# Nanobody replacements against a Bacteroidaceae anti-sigma factor antagonist, worked through one at a time

The target is an anti-sigma factor antagonist from Bacteroidaceae, possibly a single domain of the full protein. Proteins of this class help bacteria control transcription by binding anti-sigma factors. Every structure and outcome below came from a structure prediction model; nothing was measured in an assay.

Target sequence: MEIKIENTGDRIVVSLIGRLDTITVGELEQQVLPLLKAGTDMLFDCNGLEYISSSGLRLILLAHKKLSASEGRLALSNVAPSIKSIFDMTGFTSLLNFE

The binder is a nanobody, numbered sequentially along the chain shown rather than by an antibody scheme.

Starting nanobody sequence: QVQLQESGGGLVQAGGSLRLSCAASGTTDNIAIMGWYRQAPGKERELVASIFFGEIIAYADSVKGRFTISRDNAKNTVYLQMNSLKPEDTAVYYCAVKLDDGAQITSPSFYWGQGTQVTVSS

Co-folded model of the target and the binder:
């Protein structure tokens, strides 16, 4: 999995490329958790995201919860239909912010 | 390696209540999702309510405020309390479990119960 993090001044863009699975979720967590500061506007760019496991989804929800509780925001963009169906099937589509 | 036993369905008039139960046995120490899905004739199976990693609860918009999902950890049992039932709630209700086993969340990656019929008459 490749993770690219860009701070554009207005928001932090995290590009997810490949598979967010049991093997790679720890790497994403280590890079993202320190960035979940109060007031942070974060975007997960899912254009290259091909696969998400339950543990991967748990990390996304953790980031969403932490930012929402601290006056920040997590959004997701470029989510492929196969990945979107996972959020639909788990009921988290209405909880998460999609752009 | 997960077996699901559903109960509590039936016929009820509109405005009534039902409580569904689902007991899980077998390998239950690594559950990502426990929940309820339903399928009406001619429609796709849809989420009703779920508990994700024992912590995060999701509901379909159509049941929010009327249905409550809960879990008894001692019995590995998930419940669905269905209040203010409407004819639109008529469906086969399925208990489902998804293990945290690295597989992507898809319908075939769940363990499914046999289903219990809920019929709401006007």
């Amino acid at each position: 999995m490749e993770i690219k993090i860009e701070n554009t001044g207005d928001r932090i863009v995290v590009s997810l490329i490949g598979r967010l699975d049991t093997i790679t979720v720890g790497e994403l967590e280590q890079q993202v958790l320190p960035l979940l500061k109060a007031g942070t506007d974060m975007l997960f760019d899912c254009n290259g995201l091909e696969y998400i496991s339950s543990s991967g989804l748990r990390l996304i929800l953790l980031a969403h919860k932490k930012l929402s509780a601290s006056e920040g925001r997590l959004a997701l963009s470029n989510v492929a239909p196969s990945i979107k169906s996972i959020f639909d099937m788990t009921g988290f589509t209405s909880l998460l912010n999609f752009e | 390696q997960v077996q699901l036993q559903e109960s509590g369905g039936g016929l009820v008039q509109a405005g009534g209540s039902l409580r569904l139960s689902c007991a899980a046995s077998g390998t239950t120490d690594n559950i990502a999702i426990m929940g309820w899905y339903r399928q009406a004739p001619g429609k796709e199976r849809e989420l009703v309510a779920s508990i994700f990693f024992g912590e995060i609860i999701a509901y379909a918009d159509s049941v929010k405020g009327r249905f409550t999902i809960s879990r008894d950890n001692a019995k590995n049992t998930v419940y669905l309390q269905m209040n203010s039932l409407k004819p639109e709630d008529t469906a086969v209700y399925y208990c489902a479990v998804k293990l945290d086993d690295g597989a992507q969340i898809t319908s075939p990656s769940f363990y499914w119960g046999q289903g219990t019929q809920v019929t709401v008459s006007s």

The modelled site combined a greasy helical surface (target L57, L61, I86 and F92) with polar features: S54, the positive charge of R58, and exposed backbone at Y51, I52, M89 and T90. In the starting design, CDR2 covered L57, R58, L61 and F92, while CDR3 ran along Y51, I52, S54 and I86. Each variant was compared with the incumbent, meaning the best design so far.

## 1. F53Y

Annotation for the nanobody: F53Y was predicted to make it bind the target no differently, so the incumbent stayed. F53, in CDR2, lay against target S54 and R58. Y53 kept both contacts and added hydrogen bonds to S54 and the backbone of S55. The ring was preserved, which probably mattered more than the extra polar contacts.

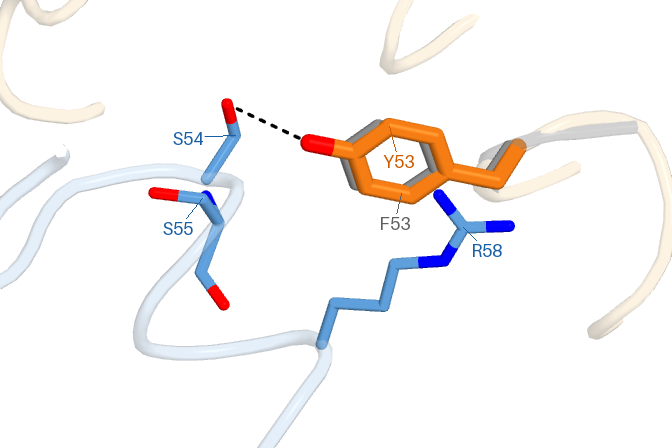
Close-up of F53Y, with the old side chain in gray, the new one in orange and target residues S54, S55 and R58 in blue. In every panel, a dashed line is a polar contact in that particular model; a bond that most other predictions lack is treated as absent in the text.

## 2. I105V

Modeling suggested that, upon I105V, the nanobody retained its affinity for the target; the variant was not carried forward. I105, in CDR3, sat against target S54, I86 and T90. V105 held S54 and I86, and swapped T90 for L57. Both side chains are branched and greasy, so the replacement was probably too mild to matter.

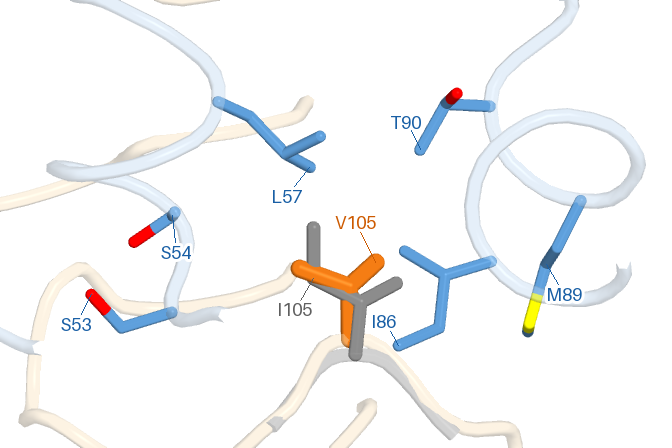
Close-up of I105V, with target residues S53, S54, L57, I86, M89 and T90.

## 3. A32Q

Our model suggested that A32Q hindered recognition of the target, so the incumbent was kept. A32, in CDR1, was only marginally in contact with target S54. Q32 packed there and hydrogen-bonded to it, yet binder Q104 lost its hydrogen bonds to Y51 and the backbone of I52. Those losses may have outweighed the local gain.

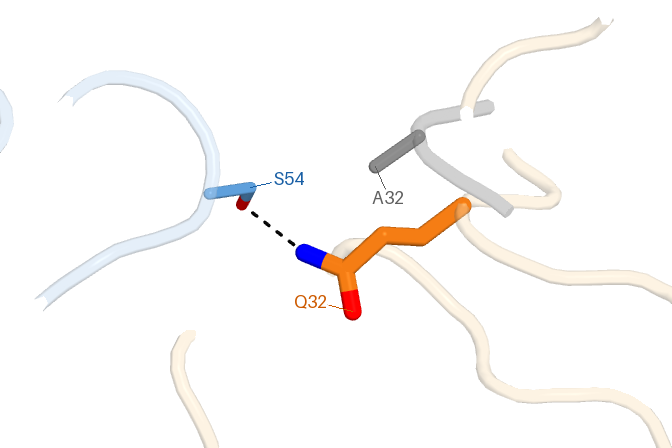
Close-up of A32Q, with target residue S54.

## 4. I105Y

Annotation for the nanobody: I105Y was predicted to make it bind the target worse, and it was dropped. Y105 touched more of the target than I105 had, reaching S53, S54, L57, I86 and T90 and hydrogen-bonding to S54. Elsewhere, binder Q104 lost its hydrogen bond to the I52 backbone and its contact with I86, and I56 came away from F92. The larger, more polar side chain probably disturbed its neighbors.

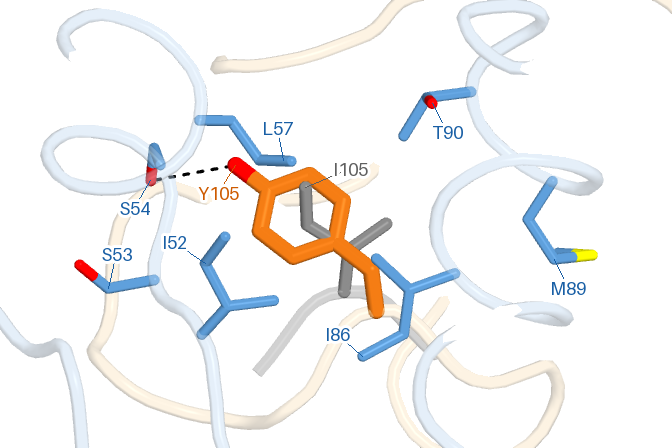
Close-up of I105Y, with target residues including I52, S53, S54, L57, I86 and T90.

## 5. I56V

Modeling suggested that, upon I56V, the nanobody retained its affinity for the target, and the incumbent stood. I56, in CDR2, rested against target L61 and F92. The shorter V56 kept F92 but gave up L61. It was still greasy, which is probably enough at this position.

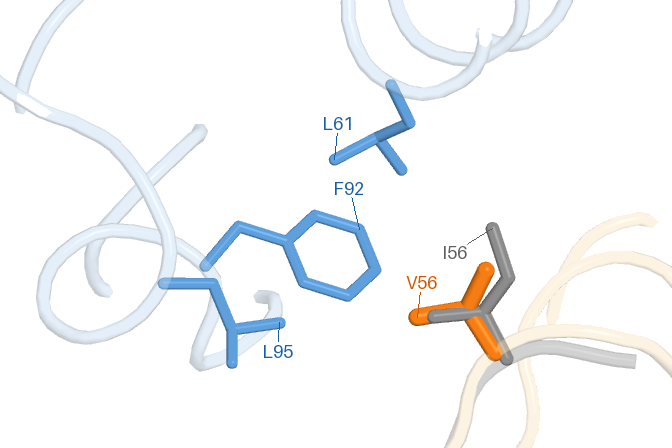
Close-up of I56V, with target residues L61, F92 and L95.

## 6. Q104F

Our model suggested that Q104F severely hindered recognition of the target; the variant was rejected. In CDR3, Q104 made a backbone hydrogen bond to target Y51, while its side chain hydrogen-bonded to the backbone of I52. F104 packed on S53, S54, L57 and I86 instead, and both bonds went. Binder A103 picked up a backbone bond to Y51, but nothing replaced the one to I52. A phenyl ring cannot make such a hydrogen bond, a likely part of the penalty.

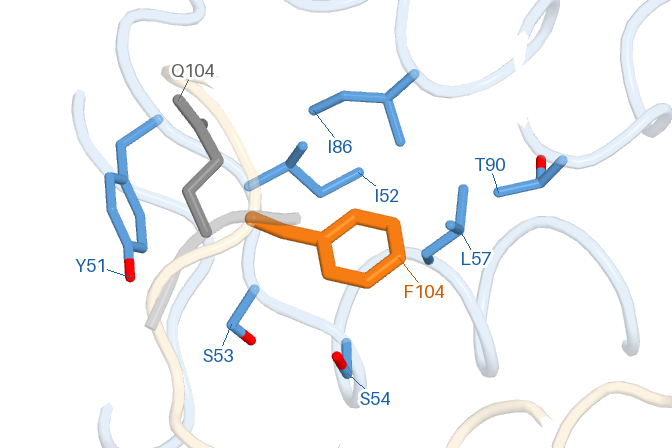
Close-up of Q104F, with target residues including Y51, I52, S53, S54, L57 and I86.

## 7. F52S

Annotation for the nanobody: F52S was predicted to make it bind the target far worse, so the incumbent remained. F52, in CDR2, had covered target L57, R58, L61 and F92. S52 kept only F92, and the whole modelled pose shifted, with CDR3 losing bonds to Y51 and I52. A small polar side chain probably could not fill the greasy space left by the ring.

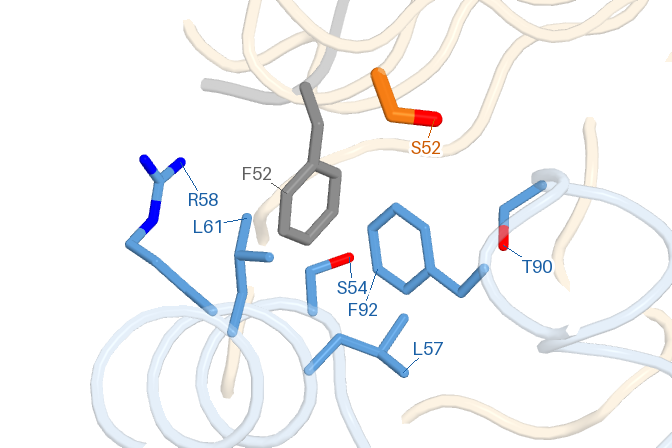
Close-up of F52S, with target residues including L57, R58, L61 and F92.

## 8. F53S

Modeling suggested that, upon F53S, the nanobody lost a great deal of affinity for the target, and the variant was discarded. F53 had packed on target S54 and R58. S53 gained a hydrogen bond to R58 but lost that packing, and binder I105 lost its contact with T90. Given that F53Y was tolerated, the aromatic ring seems to be what counted.

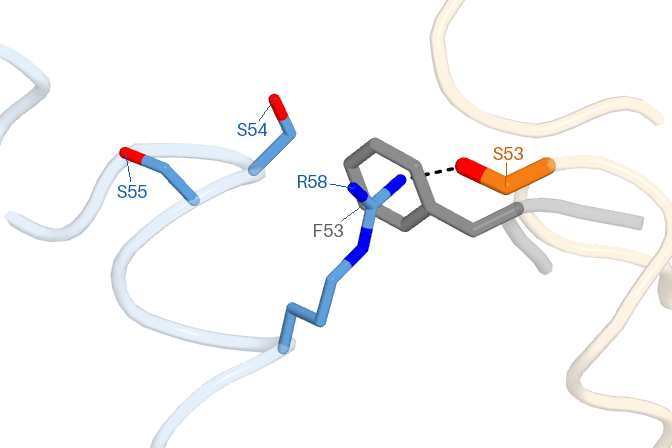
Close-up of F53S, with target residues S54, S55 and R58.

## 9. T106V

Our model suggested that T106V did not affect recognition of the target, leaving the incumbent in place. T106, in CDR3, had only a glancing contact with target M89, and V106 had the same. The two side chains are similar in size, and with so little contact the change in polarity probably had nothing to act on.

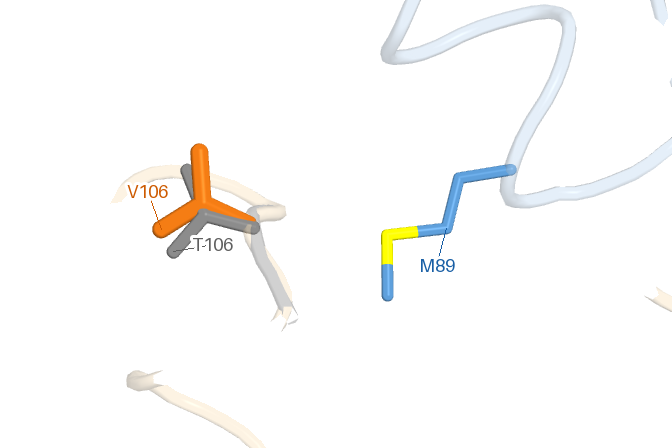
Close-up of T106V, with target residue M89.

## 10. I33F

Annotation for the nanobody: I33F was predicted to make it bind the target better, and it became the new incumbent. I33, in CDR1, had just grazed target T90. F33 packed firmly on it, while binder F52 also reached S54 and Q104 also packed on I52. The larger aromatic side chain probably filled space that isoleucine had left open.

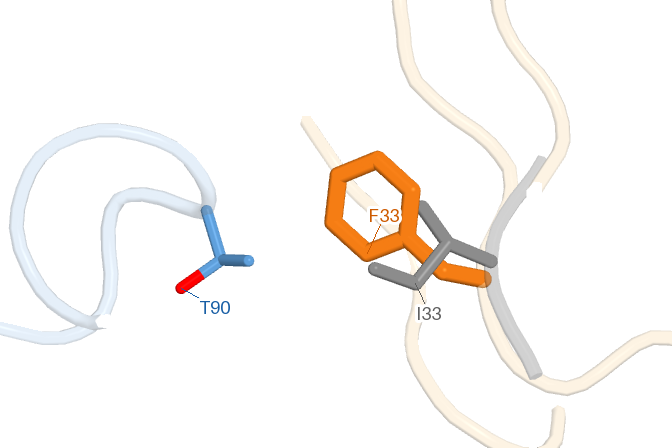
Close-up of I33F, with target residue T90.

## 11. L99A

Modeling suggested that, upon L99A, the nanobody retained its affinity for the target; the F33 incumbent was unchanged. L99, in CDR3, was at the margin of contact with target S54, and so was A99. Trimming a side chain that contributed so little there probably cost little.

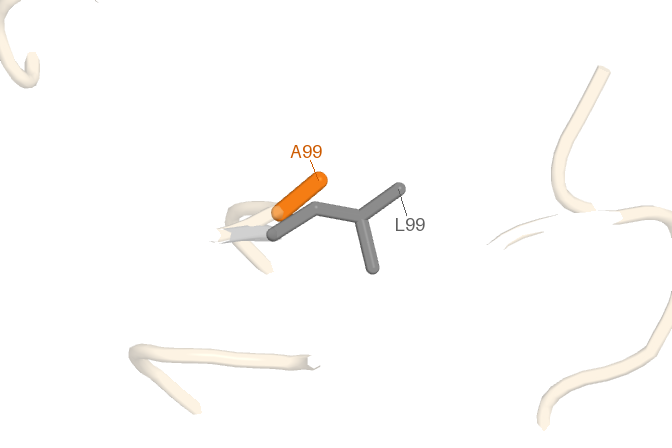
Close-up of L99A, with no target residue close enough to be drawn.

## 12. I105L

Our model suggested that I105L enhanced recognition of the target, so this variant, which also carried F33, became the incumbent. In the F33 background, I105 had packed on target I86 and T90. L105 kept T90, exchanged I86 for S54 and L57, and came with a new hydrogen bond from binder D100 to S54 and a new contact between F33 and F92. Leucine is the same size as isoleucine but differently branched, so shape is the likelier explanation than added grease.

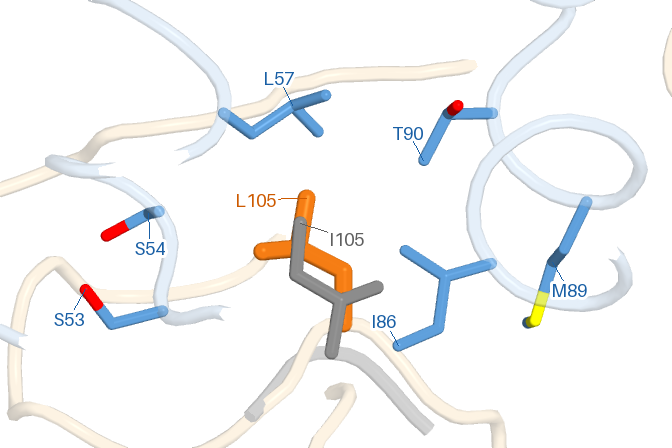
Close-up of I105L, with target residues including S54, L57, I86 and T90.

## 13. Q104E

Annotation for the nanobody: Q104E was predicted to make it bind the target far worse, and the incumbent held. Q104 had hydrogen bonds to Y51 and the I52 backbone, plus packing on Y51, I52 and I86. E104 had no steady contact with the target at all. The side chains are nearly the same size, so the added negative charge is the probable culprit.

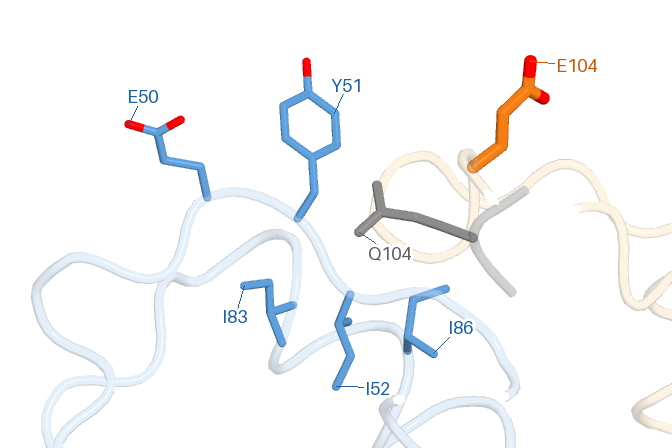
Close-up of Q104E, with target residues E50, Y51, I52, I83 and I86.

## 14. I56F

Modeling suggested that, upon I56F, the nanobody retained its affinity for the target, and the replacement was not adopted. In this incumbent I56 touched only target L61; F56 spread over L61, L62 and F92. Meanwhile binder F33 lost F92, Y37 lost its packing on M89 and L47 lost T90. The local gain may simply have been offset.

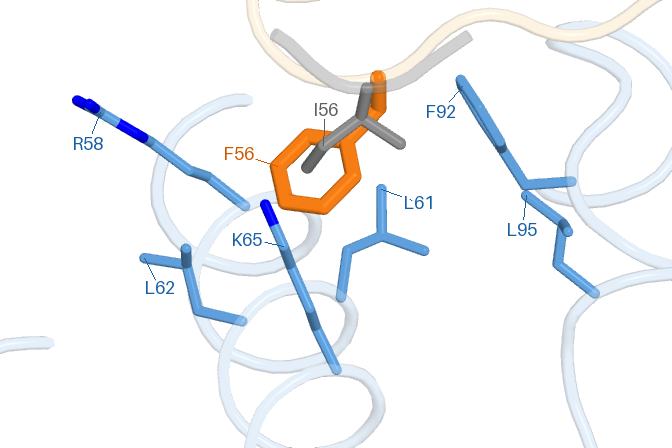
Close-up of I56F, with target residues including L61, L62 and F92.

## 15. D100K

Our model suggested that D100K hindered recognition of the target, so the incumbent kept D100. This CDR3 aspartate hydrogen-bonded to target S54. K100, longer and oppositely charged, hardly met S54 and made no such bond, which probably explains at least part of the drop.

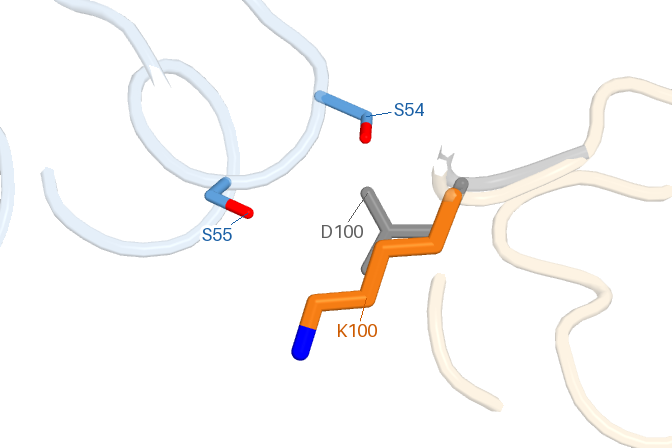
Close-up of D100K, with target residues S54 and S55.

## 16. D100S

Annotation for the nanobody: D100S was predicted to make it bind the target worse, and it went no further. S100 is polar and could in principle hydrogen-bond, but it is shorter than aspartate and only skimmed target S54. As with D100K, the bond to S54 was gone, and its loss is the plausible common factor.

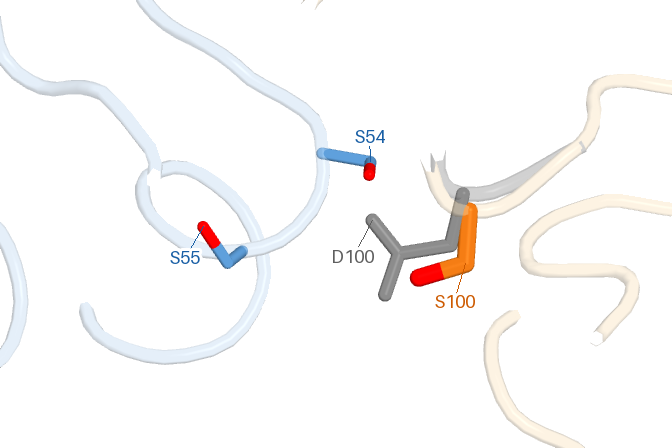
Close-up of D100S, with target residues S54 and S55.

## 17. A103V

Modeling suggested that, upon A103V, the nanobody lost affinity for the target, so the incumbent stood. A103, in CDR3, lightly touched target Y51, S53 and S54, and V103 did the same. Nearby, however, L105 lost T90, Y37 lost its packing on M89 and L47 lost T90. The extra bulk may have nudged these neighbors.

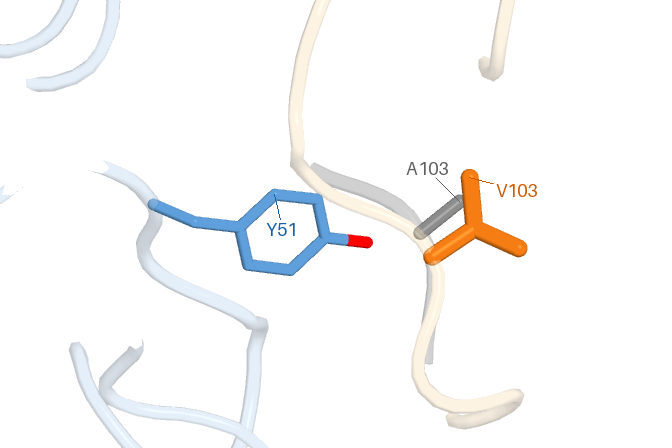
Close-up of A103V, with target residue Y51.

## The best design, and what this target wants

The best design overall was the starting nanobody with I33F and I105L, predicted to bind better than the start.

Final nanobody sequence: QVQLQESGGGLVQAGGSLRLSCAASGTTDNIAFMGWYRQAPGKERELVASIFFGEIIAYADSVKGRFTISRDNAKNTVYLQMNSLKPEDTAVYYCAVKLDDGAQLTSPSFYWGQGTQVTVSS

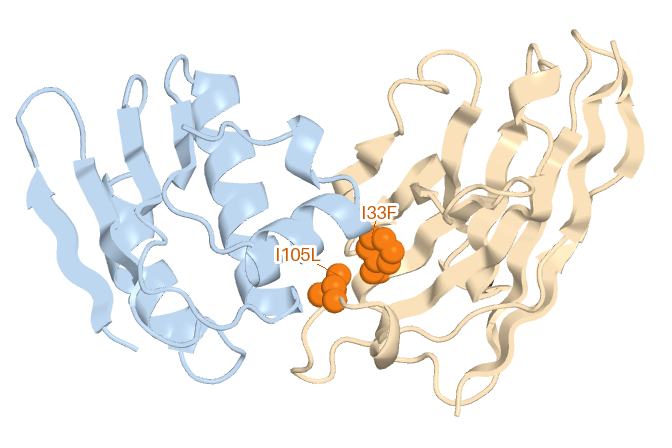
The whole final complex, with the target in pale blue, the binder in pale orange and the side chains that differ from the start shown as orange spheres.

The predictions favored a greasy, partly aromatic CDR2 against the target's helical surface. Position 52 wanted its phenylalanine over L57, R58, L61 and F92, and position 53 accepted either phenylalanine or tyrosine beside S54 and R58. Serine was heavily penalized at both. Position 56 was forgiving, as valine, isoleucine and phenylalanine all ranked alike.

In CDR1, phenylalanine at 33 was favored against T90. In CDR3, leucine was favored at 105, though it was tried only with F33 present, whereas valine and tyrosine were tried without it.

The strictest polar position was 104. Neither phenylalanine nor glutamate could stand in for glutamine, and every variant that lost the Q104 side chain's hydrogen bond to the I52 backbone was predicted to bind worse, although other contacts changed as well. Aspartate at 100 was favored over lysine and serine, probably for its hydrogen bond to S54.

The predictions also advised against adding bulk at 32 or 103, where glutamine and valine respectively ranked worse. Positions 99 and 106 tolerated the single replacement tried at each. New contacts alone were a poor guide: I105Y and A32Q both gained some locally and still fell behind, so the neighbors' contacts deserve checking too.